# Designing a minibinder against a TonB C-terminal domain-containing protein

The target is a TonB C-terminal domain-containing protein from Gammaproteobacteria.

Target sequence: MAQVKQSRKKRDRYMATLLARIESKKHYPAAARRGNVQGRIGVSFTMACNGAISNLRVNKGHALLSRAAKSAVIAAKPLPKPPKGVKCPKKIRFTMSFRLNE

Starting binder sequence: SEAAREAELDRRSNAFMDAAADRLLDRLGQKRFKRIFDAAEEVFEAVMSGRSPREPLRERLAEEGLEGDPRVRRIMRSLAREVRRLRRALAQ

Folding the sequences together gives this model.
Amino acid sequence: MAQVKQSRKKRDRYMATLLARIESKKHYPAAARRGNVQGRIGVSFTMACNGAISNLRVNKGHALLSRAAKSAVIAAKPLPKPPKGVKCPKKIRFTMSFRLNE
Amino acid sequence: SEAAREAELDRRSNAFMDAAADRLLDRLGQKRFKRIFDAAEEVFEAVMSGRSPREPLRERLAEEGLEGDPRVRRIMRSLAREVRRLRRALAQ
């Protein structure tokens, strides 16, 4: 039980670091801002044990936001390698939000 | 490096798409812009794949009653030209 909880905490910490890195590369497109375009974009990719990314996909939403979400992932490369005890290869899924007035 | 090259290509493609989006927004207003901009993405995808963008663009413009709008056609043609330049640069 303690080892399972420690592994889960390590995975969650790694995931938070990875997502924060990707979020730090997000840029709101100027035309989307002017056009009052907001939304949430689903993102998925496979992370290899060396931090490499494959099968990067963004779900359909407004194309400007989908492009921006994809760009954030590309700009975040190379991703930090997962620490020992974190599963890899691993499919990563998250949602990127684009909201105005923040 | 490969990562740097990928980032440069992404940056250039986004510049084209953002400029096209800005001009379409100015021409069409927010409501029609949201619907027609998917056509700009289809143009990008077609040209990058070596396919003609003509048919998917024509279909989308017809749906919005814009087949005869010379300003929209010029914006989309300009986008196609920039994407072809990008594609040629990638081939070298």

All structures and binding effects here are predicted by computation, with no experimental measurement behind them.

## A21->G/L25->F

The starting design is the first baseline. On binder helix 1, A21 rests against target L64, and L25 against target R34 and G35. Replacing both is predicted to diminish binding sharply, and no reliable pose emerges. Glycine may loosen the helix, or phenylalanine may crowd the target, but their effects cannot be separated.

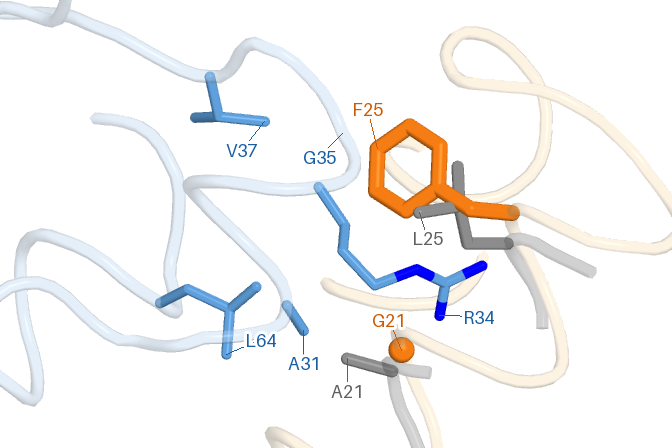
A21->G/L25->F laid onto the starting pose near target R34, G35 and L64, with old side chains gray, new ones orange and target residues blue. Only one of the repeated predictions is pictured each time, with dashes for its possible hydrogen bonds; the discussion ignores those that don't recur across predictions.

## F33->S/E41->F

On binder helix 2, F33 contacts target H62 and L64, while E41 touches target A63 and forms a salt bridge with target R67. This variant is predicted to destabilize the complex severely, leaving its arrangement uncertain. It removes both an aromatic contact and a charge pair, and either loss could be responsible.

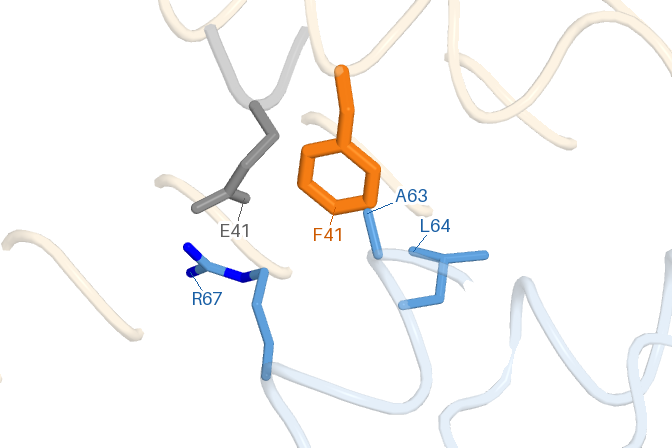
E41->F beside target A63, L64 and R67.

## S13->Q

Binder S13, on helix 1, only grazes target R67. Glutamine here is predicted to diminish binding greatly, and the binder cannot be placed with confidence. So faint an original contact does not explain the size of the loss.

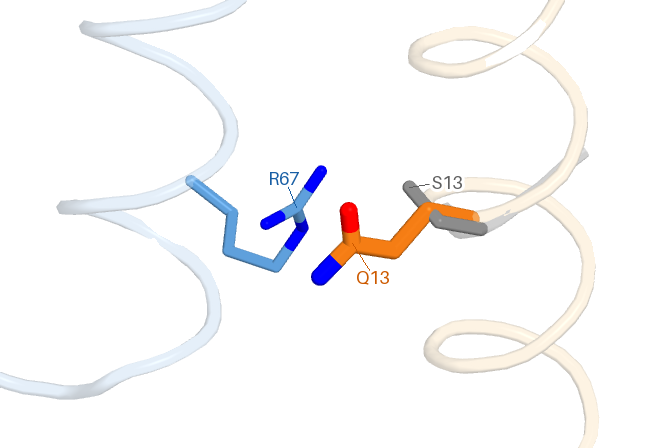
S13->Q near target R67.

## Q30->L

Q30, on binder helix 2, lies against target G35. The mutation is predicted to destabilize the complex, and yields no dependable pose. Glycine offers mostly backbone to a partner, so leucine may suffer from having no side-chain group that can hydrogen-bond to it.

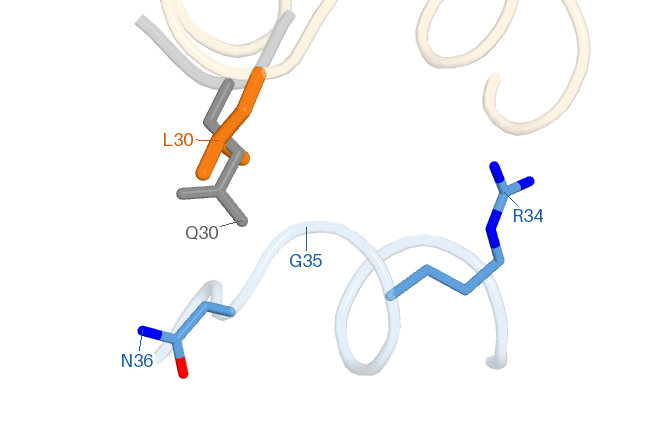
Q30->L beside target R34, G35 and N36.

## N14->Y

From binder helix 1, N14 hydrogen-bonds to target R67 and S71. With tyrosine, predicted binding is essentially unchanged, so the baseline keeps N14.

Y14 gives up those bonds but reaches the backbone of target H27 and leans on target P29, R67 and A68. Binder D18 gains contacts with target P29 and A30, while binder E6 loses target I74. The gains and losses seem to cancel.

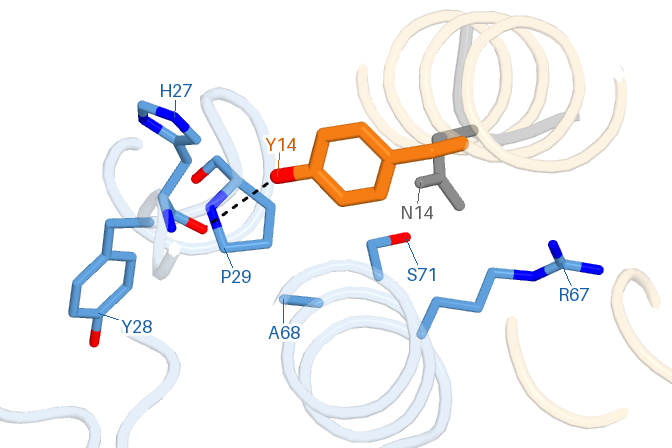
N14->Y among target H27, P29, R67, A68 and S71.

## D18->M

Binder D18, on helix 1, brushes target P29, A31 and L64. Although these neighbors are nonpolar, methionine is predicted to diminish binding, and no trustworthy pose remains. Aspartate can accept a hydrogen bond from the nearby target backbone, as it does at A30 in the N14->Y variant, and methionine is probably a poor substitute.

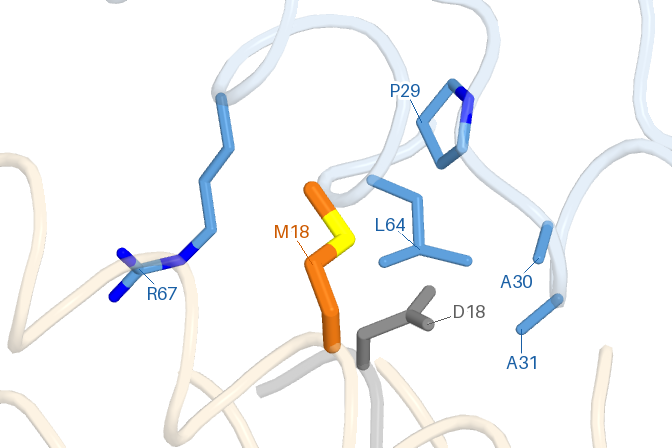
D18->M near target P29, A30, A31 and L64.

## A3->L

Near the start of binder helix 1, A3 has no lasting contact with the target. Leucine is predicted to boost binding, and this variant becomes the baseline.

L3 settles against target K77 and P78, while binder Q30 gains a hydrogen bond to the backbone of target G35. The longer side chain likely extends the interface by covering the proline ring and the hydrocarbon part of the lysine.

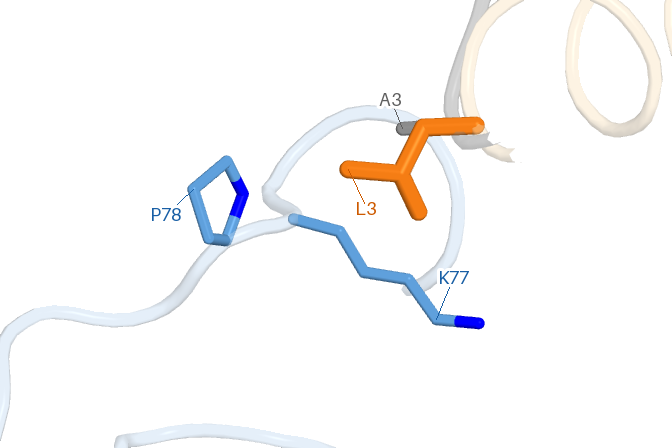
A3->L beside target K77 and P78.

## D10->N/F37->Y

D10, on binder helix 1, hydrogen-bonds to target S71 and touches both it and I74. F37, on binder helix 2, covers target H62, A63 and L64. Together the mutations are predicted to stabilize the complex, and both enter the baseline.

N10 keeps the old contacts and adds a hydrogen bond to the backbone of target S71, while Y37 retains the same partners. Binder E6 sits closer to target K77, and binder E41 shifts from target A63 toward R67. Unlike aspartate, asparagine can donate a hydrogen bond, which may help, though neither mutation is tested alone here.

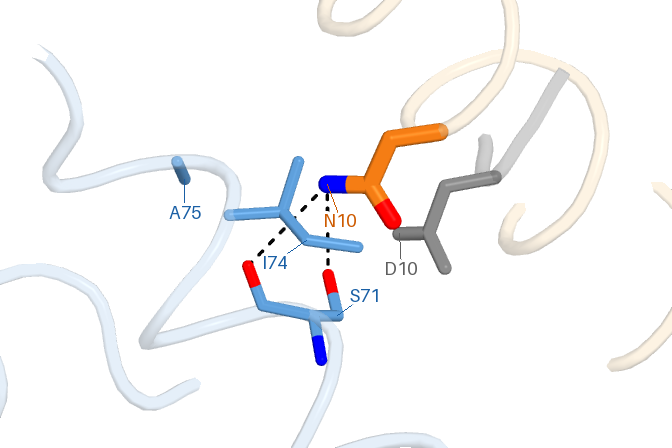
D10->N beside target S71, I74 and A75.

## L28->F

L28 belongs to binder helix 1 and makes no steady contact with the target. The aromatic replacement is predicted to boost binding and is carried forward.

F28 also stays clear of the target. Elsewhere, the backbone of binder D22 gains a hydrogen bond to target R34, and binder F33 gains contact with target V37 and L64, while binder E41 lies less closely against target R67. The effect is presumably indirect, perhaps through how the binder's helices sit together.

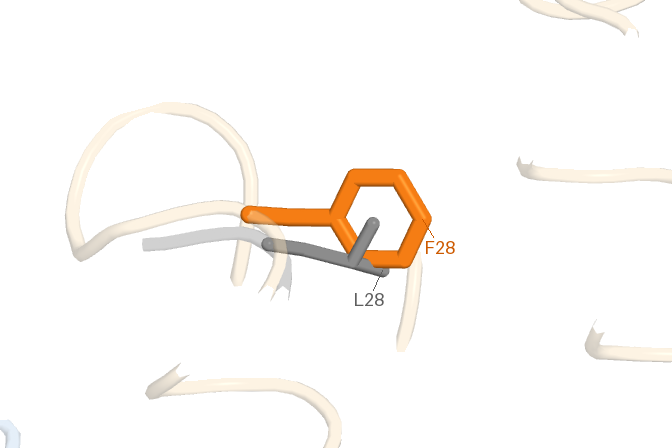
L28->F, with no target residue close enough to be drawn.

## A21->V

This variant changes only binder A21, the neighbor of target L64. A large destabilization of the complex is predicted, with no convincing pose. Valine is bulkier and branches close to the backbone, so it may not fit the gap. Both valine and glycine also favor helices less than alanine does, which could matter in both variants at this position.

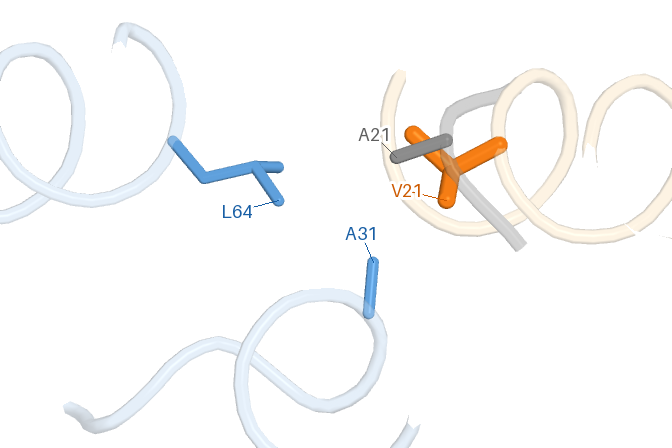
A21->V near target A31 and L64.

## I75->A

I75 sits on binder helix 4, with no persistent target contact. Shortening it leaves the predicted stability of the complex about the same, and the baseline retains isoleucine. The alanine does not reach the target either, so this position seems to matter little to the interface.

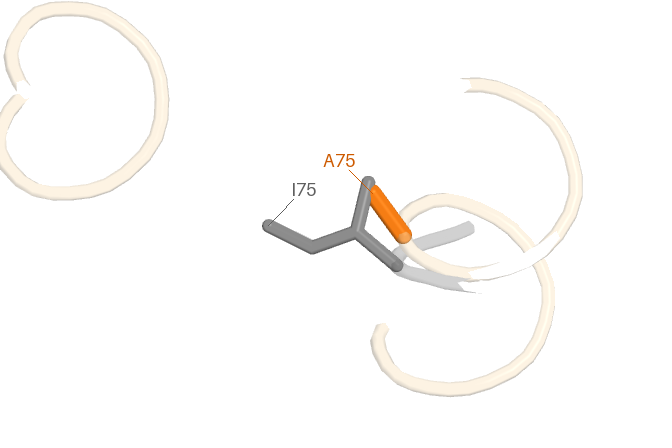
I75->A, with no target residue near enough to show.

## N14->Y/Q30->T/K34->S/F44->P

In the baseline, binder N14 hydrogen-bonds to target R67 and S71, and binder Q30 to the backbone of target G35. Binder K34 touches target H62, and binder F44 rests on target R67. The combination is predicted to diminish binding drastically and gives no credible pose.

N14->Y was neutral in an earlier baseline, so suspicion falls on the helix 2 mutations. Proline is especially likely to disrupt a helix, but its role is not isolated.

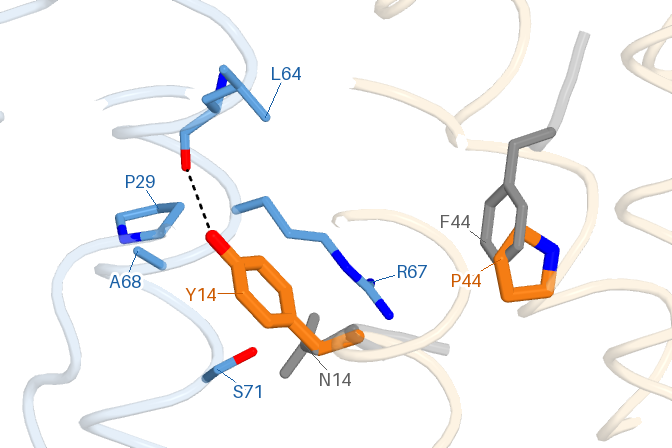
N14->Y and F44->P near target P29, L64, R67 and S71.

## E41->K

Binder E41 touches target A63 and pairs with the positive charge of target R67. Reversing its charge is predicted to destabilize the complex strongly, and the pose becomes unreliable. Lysine cannot form the salt bridge and probably repels the arginine. The earlier variant with phenylalanine here also lacked this bridge, consistent with a need for an acidic side chain.

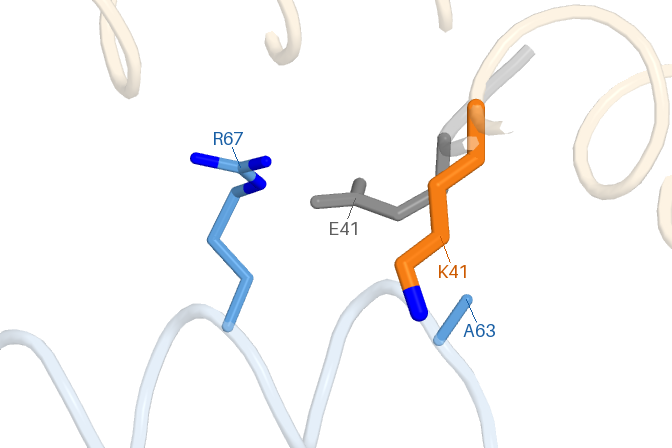
E41->K beside target A63 and R67.

## L3->V/A7->R/N14->T/D22->E

All these mutations lie on binder helix 1. L3 contacts target K77 and P78, and A7 has no steady partner. N14 hydrogen-bonds to target R67 and S71, while D22 holds target R34 through a salt bridge and a backbone hydrogen bond. The set is predicted to boost binding, giving a new baseline.

R7 lies along target I74 and A75 and hydrogen-bonds to the backbone of target K77. E22 loses the backbone bond but keeps the salt bridge and reaches target A31, as binder L25 now does too. V3 retains only target K77, and T14 only target S71. Binder D18 trades hydrogen bonds to the backbone of target A30 and A31 for one to target H27. The added reach of R7 and E22 may outweigh the losses, but no single mutation can be credited.

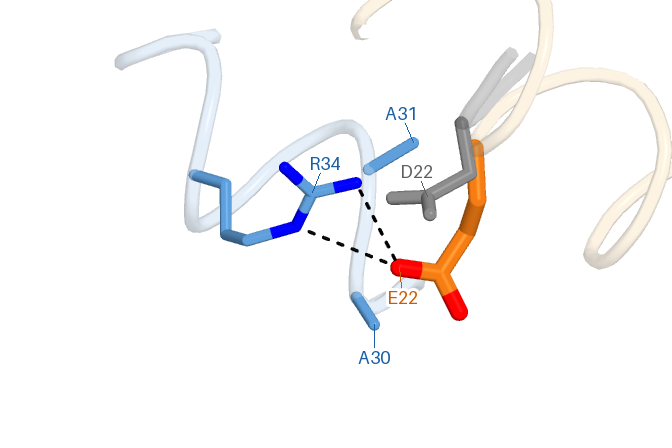
D22->E beside target A30, A31 and R34.

## Y37->F

Binder Y37 covers target H62, A63 and L64. Removing its hydroxyl makes no appreciable difference to predicted binding, and tyrosine stays.

F37 exchanges target H62 for R67, binder E41 moves closer to target R67, and binder R7 loses target I74. Either ring seems adequate, which suggests that D10->N supplied the earlier gain from D10->N/F37->Y.

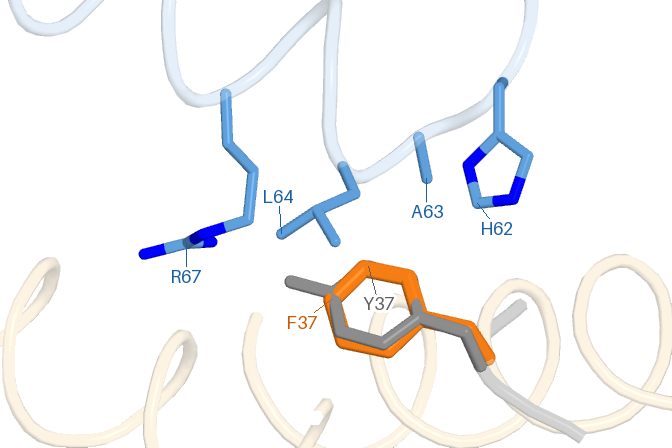
Y37->F among target H62, A63, L64 and R67.

## E6->V/Q30->N/F33->P/F44->M

Binder E6 touches target I74 and forms a salt bridge with target K77. On binder helix 2, Q30 hydrogen-bonds to the backbone of target G35, F33 contacts target V37, H62 and L64, and F44 meets target R67. For this variant, the prediction is a heavily destabilized complex with no well-defined pose. A lost charge pair, lost aromatic rings and a proline within a helix could all contribute.

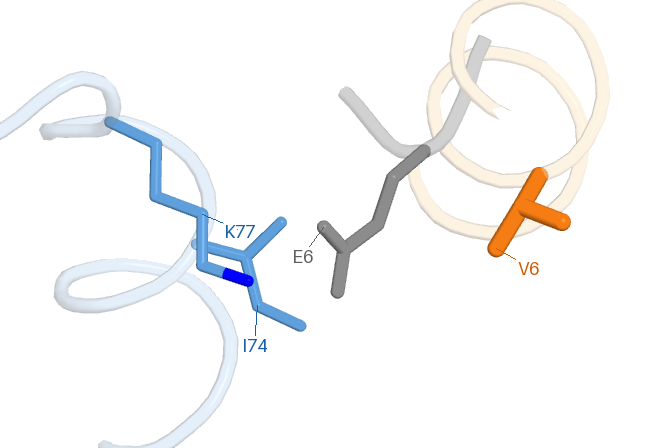
E6->V laid onto the baseline's pose, near target I74 and K77.

## The final design

The best design carries A3->V/A7->R/D10->N/N14->T/D22->E/L28->F/F37->Y. It is predicted to bind far more strongly than the starting design, and its interface is modelled with confidence.

Final binder sequence: SEVARERELNRRSTAFMDAAAERLLDRFGQKRFKRIYDAAEEVFEAVMSGRSPREPLRERLAEEGLEGDPRVRRIMRSLAREVRRLRRALAQ

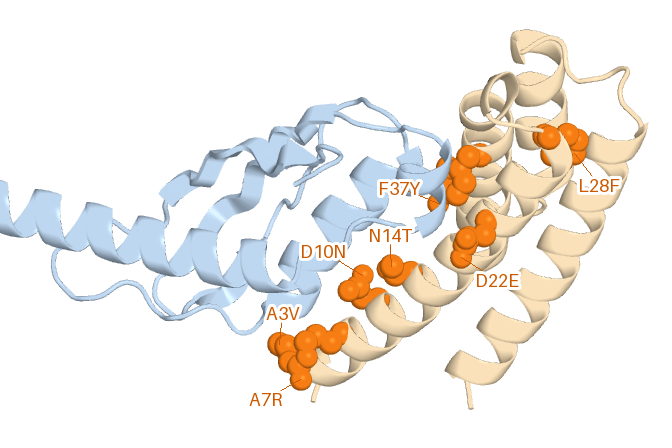
The final complex, with the target pale blue, the binder pale orange and side chains that differ from the start as orange spheres.

## What this target wants from a binder

The predictions favor acidic side chains opposite the target's positive charges: binder E6 at K77, E22 and D26 at R34, and E41 at R67. Position 41 has the most direct support.

Around target L64, they favor a small alanine at binder position 21 and aromatic rings at 33 and 37, with either phenylalanine or tyrosine at 37. Binder M17 and F44 flank target R67, and binder L25 covers target A31, R34 and G35.

Hydrogen-bonding side chains suit binder positions 10 and 14, facing target S71, as well as 18, facing target H27, and 30, facing the backbone of target G35. Reaching the target's I74 to P78 stretch with a nonpolar residue at binder position 3 and arginine at 7 accompanies better predicted binding, as does phenylalanine at 28, outside the interface.

The predictions argue against lysine at binder position 41, valine at 21, glutamine at 13, and nonpolar replacements at 18 or 30. Proline in helix 2 also looks best avoided, though it appears only alongside other mutations.